The target is a PAAR motif-containing protein.

Target sequence: MSDEQAQWQLVEYEGFEIHVAPSVKGQTEQHSPQPGDRFTYVGYVCHPGADPKLPGHSVPFHADGEETFKSADDALYEGVHVGRSIIDGTHPDLTVLPLVTGGT

Starting binder sequence: SPPPPSPEARERAKEAVRAFMRADSREELEAVRDYLEENEREFREFFGDSLFDLLMRHLDRAIAAA

Backbone model:
């Protein structure tokens, strides 16, 4: 198993895929994590095997602009939780309903 | 494996989800729920049981919040 994409985690949930990647807040280049770094996340929800680059084939999401985490694992855990909320229908702003019409 | 759904069934299913997304009131949401329930077998065949149950959970939550 290749770890070159180790930043992205894939979780299967209720017949969808949740993809989440953490990153160091404010960093645009790859660097080794340092003590005191803060983390954030980006992600998307899609049907199994969907190409997220195609319009309407994913529901992208990201951490709230002020939300940060003390570790990459904390950011990933929260990102997965957010992805589950989009699928469950409990997320305040995002839903999987566009994928149902586009993927059927 | 089961045959693919007809074009008519596909369009009915897509329109039901669009109606859900457009709904602005409890009354409209309840109308969508009634429609899905009246045609439950057809929609389960199209969406599959898991996705149909998910849609109904989303709809029930939206009605409760309306």
């Amino acid at each position: 198993m290749s770890d070159e994409q180790a930043q992205w985690q894939l979780v299967e949930y209720e017949g969808f895929e949740i993809h989440v990647a953490p990153s160091v807040k404010g960093q645009t280049e790859q660097h080794s994590p340092q003590p005191g770094d803060r983390f954030t996340y980006v992600g998307y929800v899609c049907h199994p095997g969907a190409d997220p680059k195609l319009p309407g084939h994913s529901v992208p999401f990201h951490a709230d602009g002020e939300e940060t985490f003390k570790s990459a694992d904390d950011a990933l855990y929260e990102g997965v939780h957010v992805g589950r909320s989009i699928i469950d229908g409990t997320h305040p702003d995002l839903t999987v309903l566009p994928l149902v019409t586009g993927g059927t | 494996s089961p045959p693919p759904p007809s074009p008519e069934a596909r369009e009915r299913a897509k329109e039901a989800v669009r109606a859900f997304m457009r709904a602005d009131s409890r009354e409209e949401l309840e109308a969508v729920r009634d429609y899905l329930e009246e045609n439950e077998r057809e929609f389960r065949e199209f969406f599959g049981d898991s996705l149909f149950d998910l849609l109904m959970r989303h709809l029930d939550r939206a009605i409760a919040a309306a």

Nothing here is measured in a lab: every structure and every outcome is a computed prediction.

## Mutant 1: F46Y

F46 sits in the binder's second helix. The starting design has no reliable placement on the target, so its contacts are unknown. How would F46Y, which adds a hydroxyl to the ring, change the interaction?

Result: It likely wouldn't change the predicted interaction. The placement stays uncertain, and we keep the starting design.

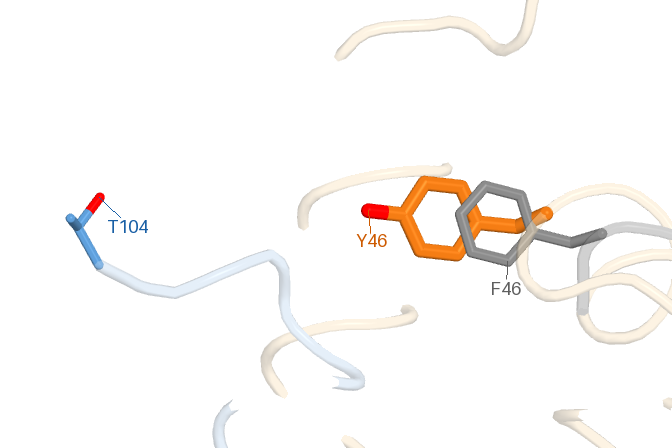
F46Y near target T104, with the old side chain in gray, the new one in orange and the target in blue. Throughout, dashed lines are the polar contacts of just the one model drawn; the text goes by what most predictions agree on, which may be fewer bonds.

## Mutant 2: L54M

Binder L54, in the third helix, likewise has no known partners. Does L54M, which trades a branched side chain for a more flexible one, help or hurt?

Result: It hurts predicted binding. There is still no trustworthy complex from which to read a reason, and leucine stays.

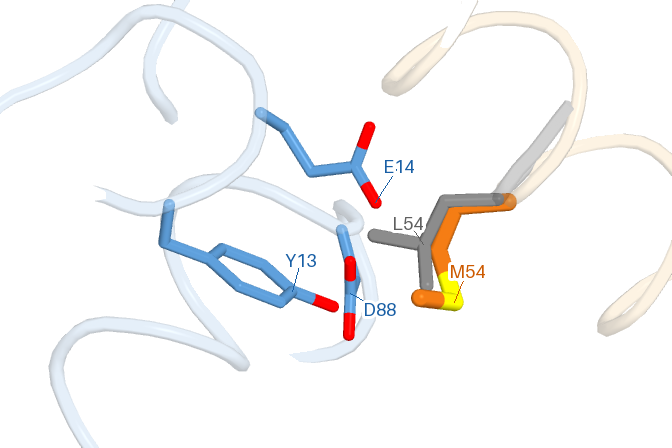
L54M with target Y13, E14 and D88, the old binder overlaid on the new pose.

## Mutant 3: H58F

One turn along the helix is binder H58, its contacts also unknown. Is the interaction likely to be reinforced by H58F?

Result: No, it is predicted to be undermined, so histidine stays. Phenylalanine lacks histidine's hydrogen-bonding nitrogens, which may matter, though the docking is too uncertain to show it.

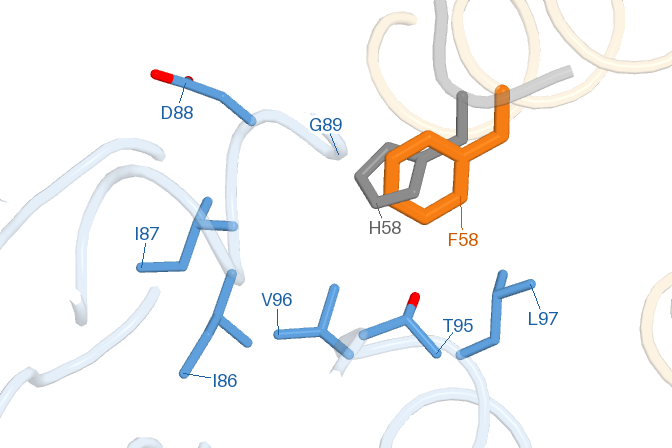
H58F with target I86 to G89 and T95 to L97.

## Mutant 4: V17I+F46L+L51E

These changes fall one in each binder helix, at positions with no established contacts. In the computational model, does V17I+F46L+L51E tighten or loosen the complex?

Result: It loosens the modelled complex, and all three changes are dropped. The placement remains unresolved, and no single change can be blamed.

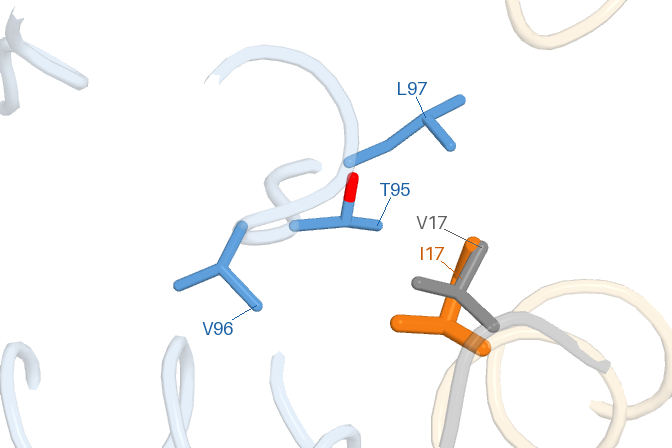
V17I with target T95, V96 and L97, the old binder overlaid on the new pose.

## Mutant 5: L55I

Binder L55 is in the third helix, with no partners we can assign. Isoleucine has the same size but branches closer to the backbone. Can we order L55I without worrying about losing binding?

Result: Yes, binding is predicted to improve. The binder now takes a definite position, with I55 just grazing target L97 and V100. Such light contact suggests that the new shape helps the surrounding side chains settle. This mutant becomes the best design so far.

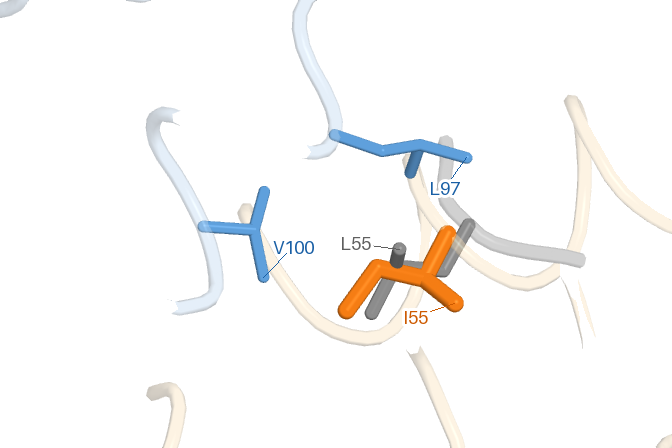
L55I with target L97 and V100.

## Mutant 6: H58N

With L55I in place, binder H58 hydrogen-bonds to the backbone of target I87 and rests against D88 and G89. How would H58N change the interaction?

Result: It likely wouldn't change predicted binding. N58 hydrogen-bonds to the backbone of target I87 and G89 but lacks the ring's packing, so gain and loss may cancel. Histidine stays.

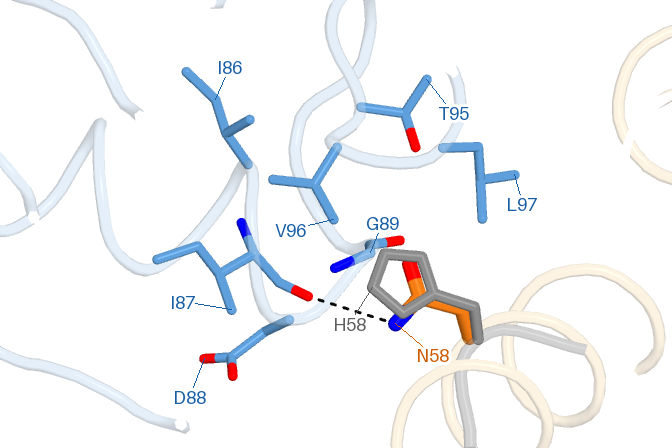
H58N with target I86 to G89 and T95 to L97.

## Mutant 7: R61Y

Binder R61, in the third helix, leans on T90 in a target loop. Does R61Y, which replaces a flexible, charged side chain with an aromatic one, help or hurt?

Result: It hurts in the prediction, and the binder loses its definite placement. The rigid ring may fit poorly in this version of the interface, but no contacts confirm that. Arginine stays.

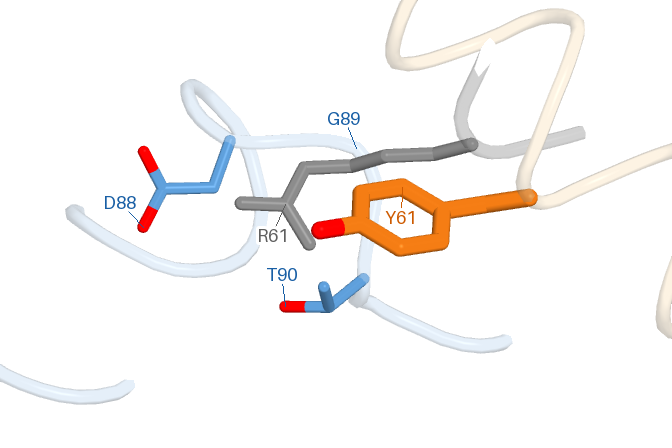
R61Y with target D88, G89 and T90.

## Mutant 8: L54W

Binder L54 makes a hydrophobic contact with target I87 in the best design so far. Is the interaction likely to be reinforced by the larger side chain of L54W?

Result: No, it is predicted to be severely undermined, and no dependable docking remains. Tryptophan may be too bulky. Since methionine also lost ground in the starting design, leucine's shape probably matters as well as its hydrophobicity. We keep it.

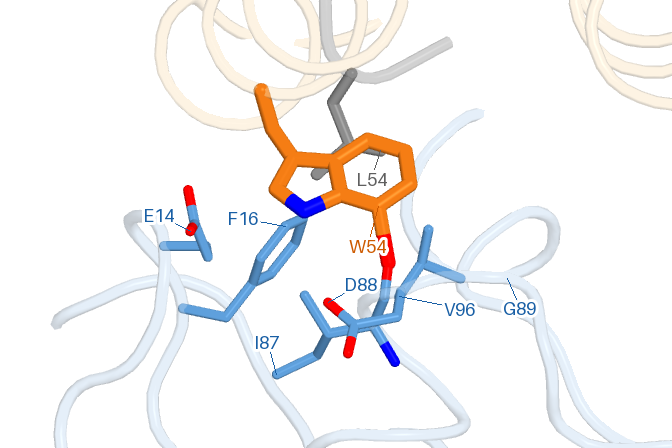
L54W with target E14, F16, I87 to G89 and V96.

## Mutant 9: V17H

Binder V17, in the first helix, nestles against target L97, V100 and T101. In the computational model, does V17H tighten or loosen the complex?

Result: It greatly loosens the modelled complex, whose arrangement becomes uncertain. A larger, polar ring is probably hard to bury against this mostly hydrophobic patch. Valine stays.

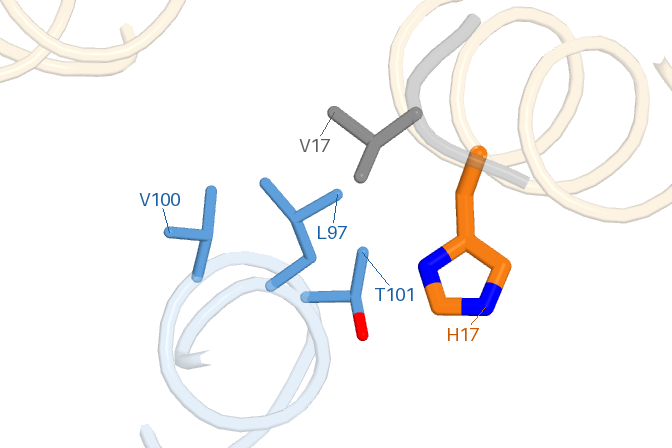
V17H overlaid on the earlier design's pose, with target L97, V100 and T101.

## Mutant 10: K14L

Binder K14, a turn earlier in the first helix, only brushes target T101. Can we order K14L without worrying about losing binding?

Result: Yes, binding is expected to improve. L14 lightly contacts target V100 and T101, and a nonpolar side chain plausibly suits the rim of this patch better than a charged one. K14L joins L55I in the best design so far.

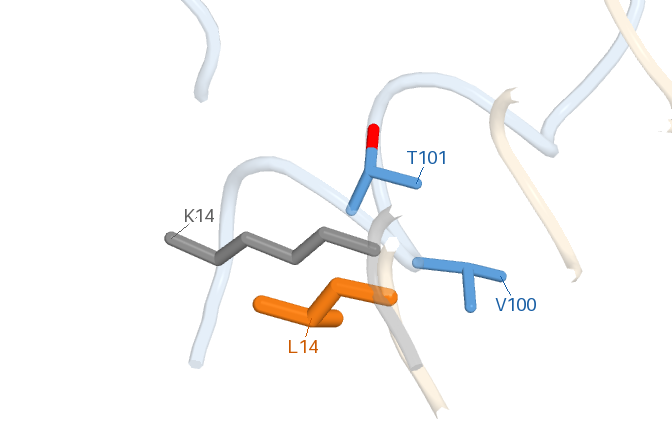
K14L with target V100 and T101.

## Mutant 11: H58Q

Binder H58 now hydrogen-bonds to the backbone of both target I87 and G89, while lying against D88 and G89. How would H58Q change the interaction?

Result: It would weaken the predicted interaction. Q58 keeps the packing and the bond to target I87, but exchanges the G89 bond for one to T95. Glutamine's reach may carry its amide past the more useful partner. The change is dropped.

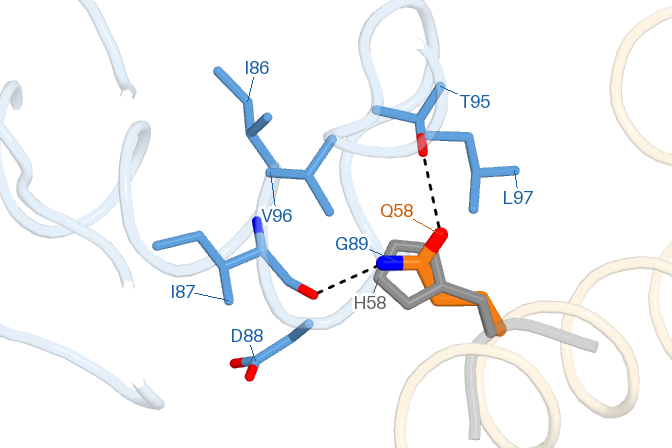
H58Q with target I86 to G89 and T95 to L97.

## Mutant 12: H58N

Binder H58 starts from those same bonds to target I87 and G89. Does H58N help or hurt in a design that carries K14L?

Result: It helps predicted binding. N58 keeps both backbone bonds, while binder L54 gains packing against target I87, and binder R61 against target D88. The compact amide may let the third helix sit more snugly. This change was neutral before K14L, so its value depends on the surrounding sequence. H58N is carried forward.

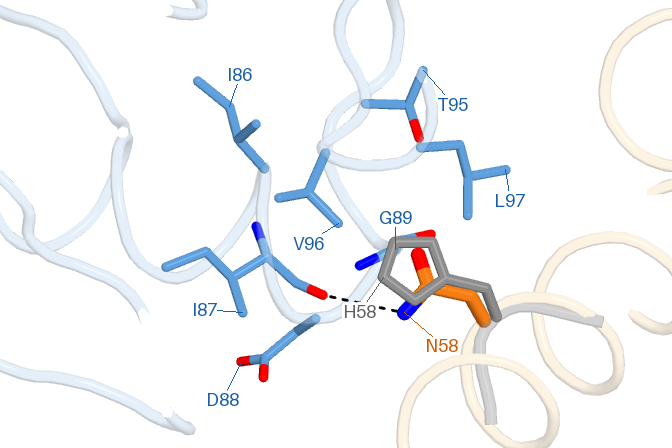
H58N with target I86 to G89 and T95 to L97.

## Mutant 13: E38R

Binder E38, in the second helix, has no lasting contact with the target. Is the interaction likely to be reinforced by E38R, a charge reversal?

Result: No, it is predicted to be badly undermined. R38 makes no consistent contact either, yet the binder shifts on the target. Direct contacts don't explain the loss, though altered charge balance within the binder might. Glutamate stays.

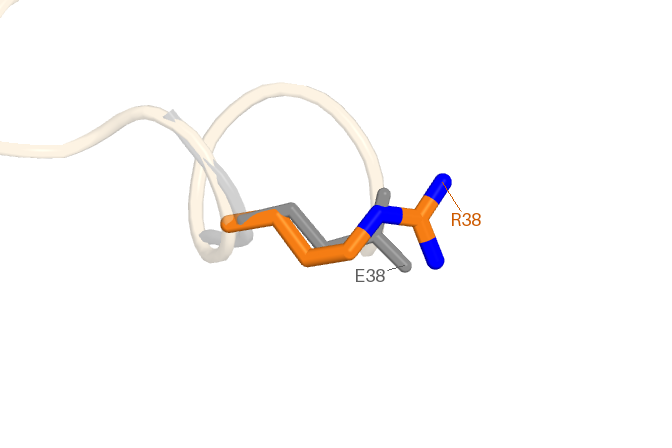
E38R, the old binder overlaid on the new pose, with no target residue near enough to draw.

## Mutant 14: E45F+D53N+R61Y

Binder E45, in the second helix, and D53, in the third, make no persistent target contacts. Binder R61 lies against target D88 and hydrogen-bonds to its backbone. In the computational model, does E45F+D53N+R61Y tighten or loosen the complex?

Result: It tightens the modelled complex, and all three changes are kept. Y61 rests on target T90, while F45 and N53 find no steady partners. R61Y alone hurt an earlier design, so its companions or the intervening changes may make the difference. No single change can take the credit.

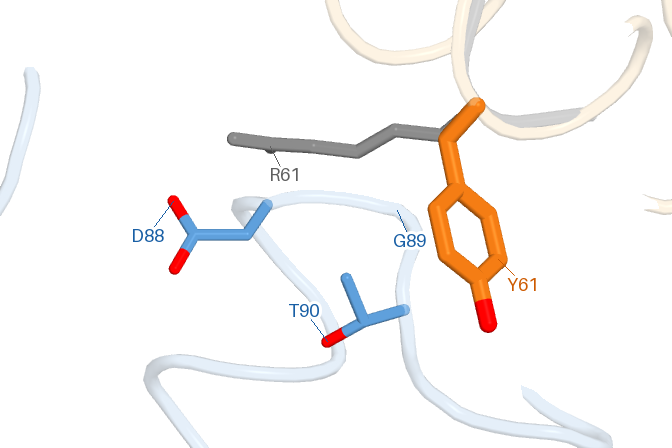
R61Y with target D88, G89 and T90.

## Mutant 15: N58K

Binder N58 now hydrogen-bonds to the backbone of target I87, D88 and G89, and sits against G89. Can we order N58K without worrying about losing binding?

Result: No, predicted binding drops sharply, and the binder can no longer be placed reliably. Lysine might look attractive beside acidic target D88, but its long side chain probably cannot reproduce the short amide's backbone bonds. Asparagine stays.

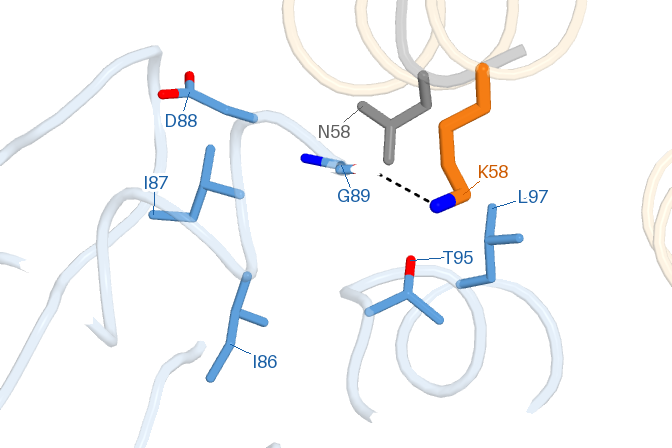
N58K with target I86 to G89, T95 and L97.

## Mutant 16: L14K

Binder L14 skims target V100, T101 and T104. How would L14K, which restores the original lysine, change the interaction?

Result: It would weaken the predicted interaction, even though K14 presses against target T101 and hydrogen-bonds to its backbone. That bond may not repay the cost of partly shielding a charge from water. Both directions of this swap favor leucine, which stays.

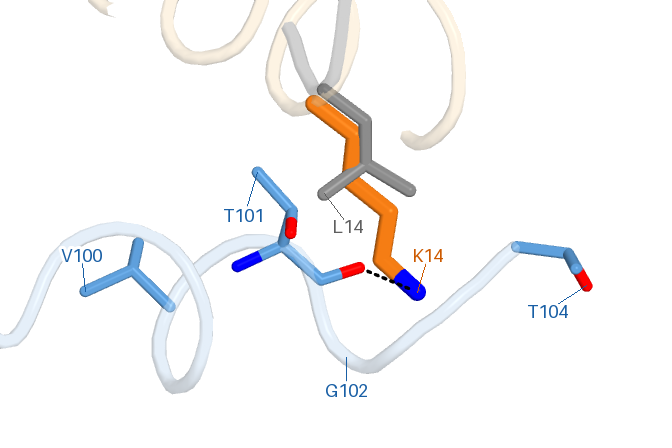
L14K with target V100, T101, G102 and T104.

## What does this target want from a binder?

The best design overall is mutant 14, which carries K14L+E45F+D53N+L55I+H58N+R61Y. It has a confidently modelled interface and is predicted to bind far better than the start.

Final binder sequence: SPPPPSPEARERALEAVRAFMRADSREELEAVRDYLEENEREFRFFFGDSLFNLIMRNLDYAIAAA

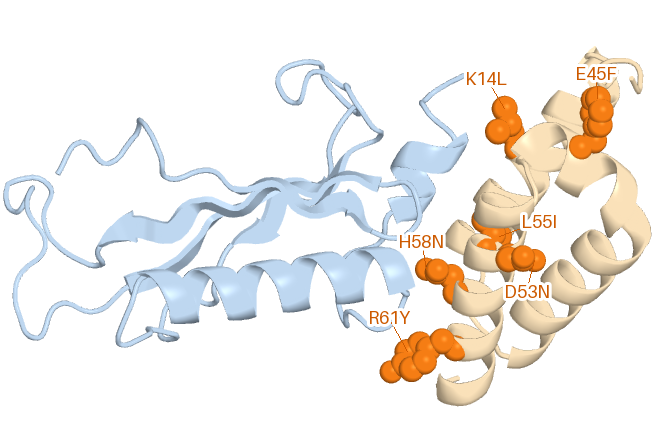
The final complex, with the target in pale blue, the binder in pale orange and side chains that differ from the start as orange spheres.

The predictions favor a mostly nonpolar surface against target L97, P98, V100 and T101. Binder V17, F20, M21, F47 and L51 supply it, while R18 also leans on target T101. Small, hydrophobic valine suits binder position 17, and at the edge leucine is preferred at 14 and isoleucine at 55. The roles of binder positions 18, 20, 21, 47 and 51 rest on modelled contacts, since none is changed alone.

Along the binder's third helix, the predictions favor leucine at 54, against target E14, F16 and I87, and a short hydrogen-bonding side chain at 58, where asparagine engages the backbone of target I87, D88 and G89. Binder R57 adds a salt bridge to target E14. Binder Y61 covers target T90, but is favored only as part of a combination.

The predictions argue against histidine at binder position 17, lysine at 14, methionine or tryptophan at 54, and phenylalanine, glutamine or lysine at 58. They also disfavor arginine at 38, even though that position makes no steady contact with the target.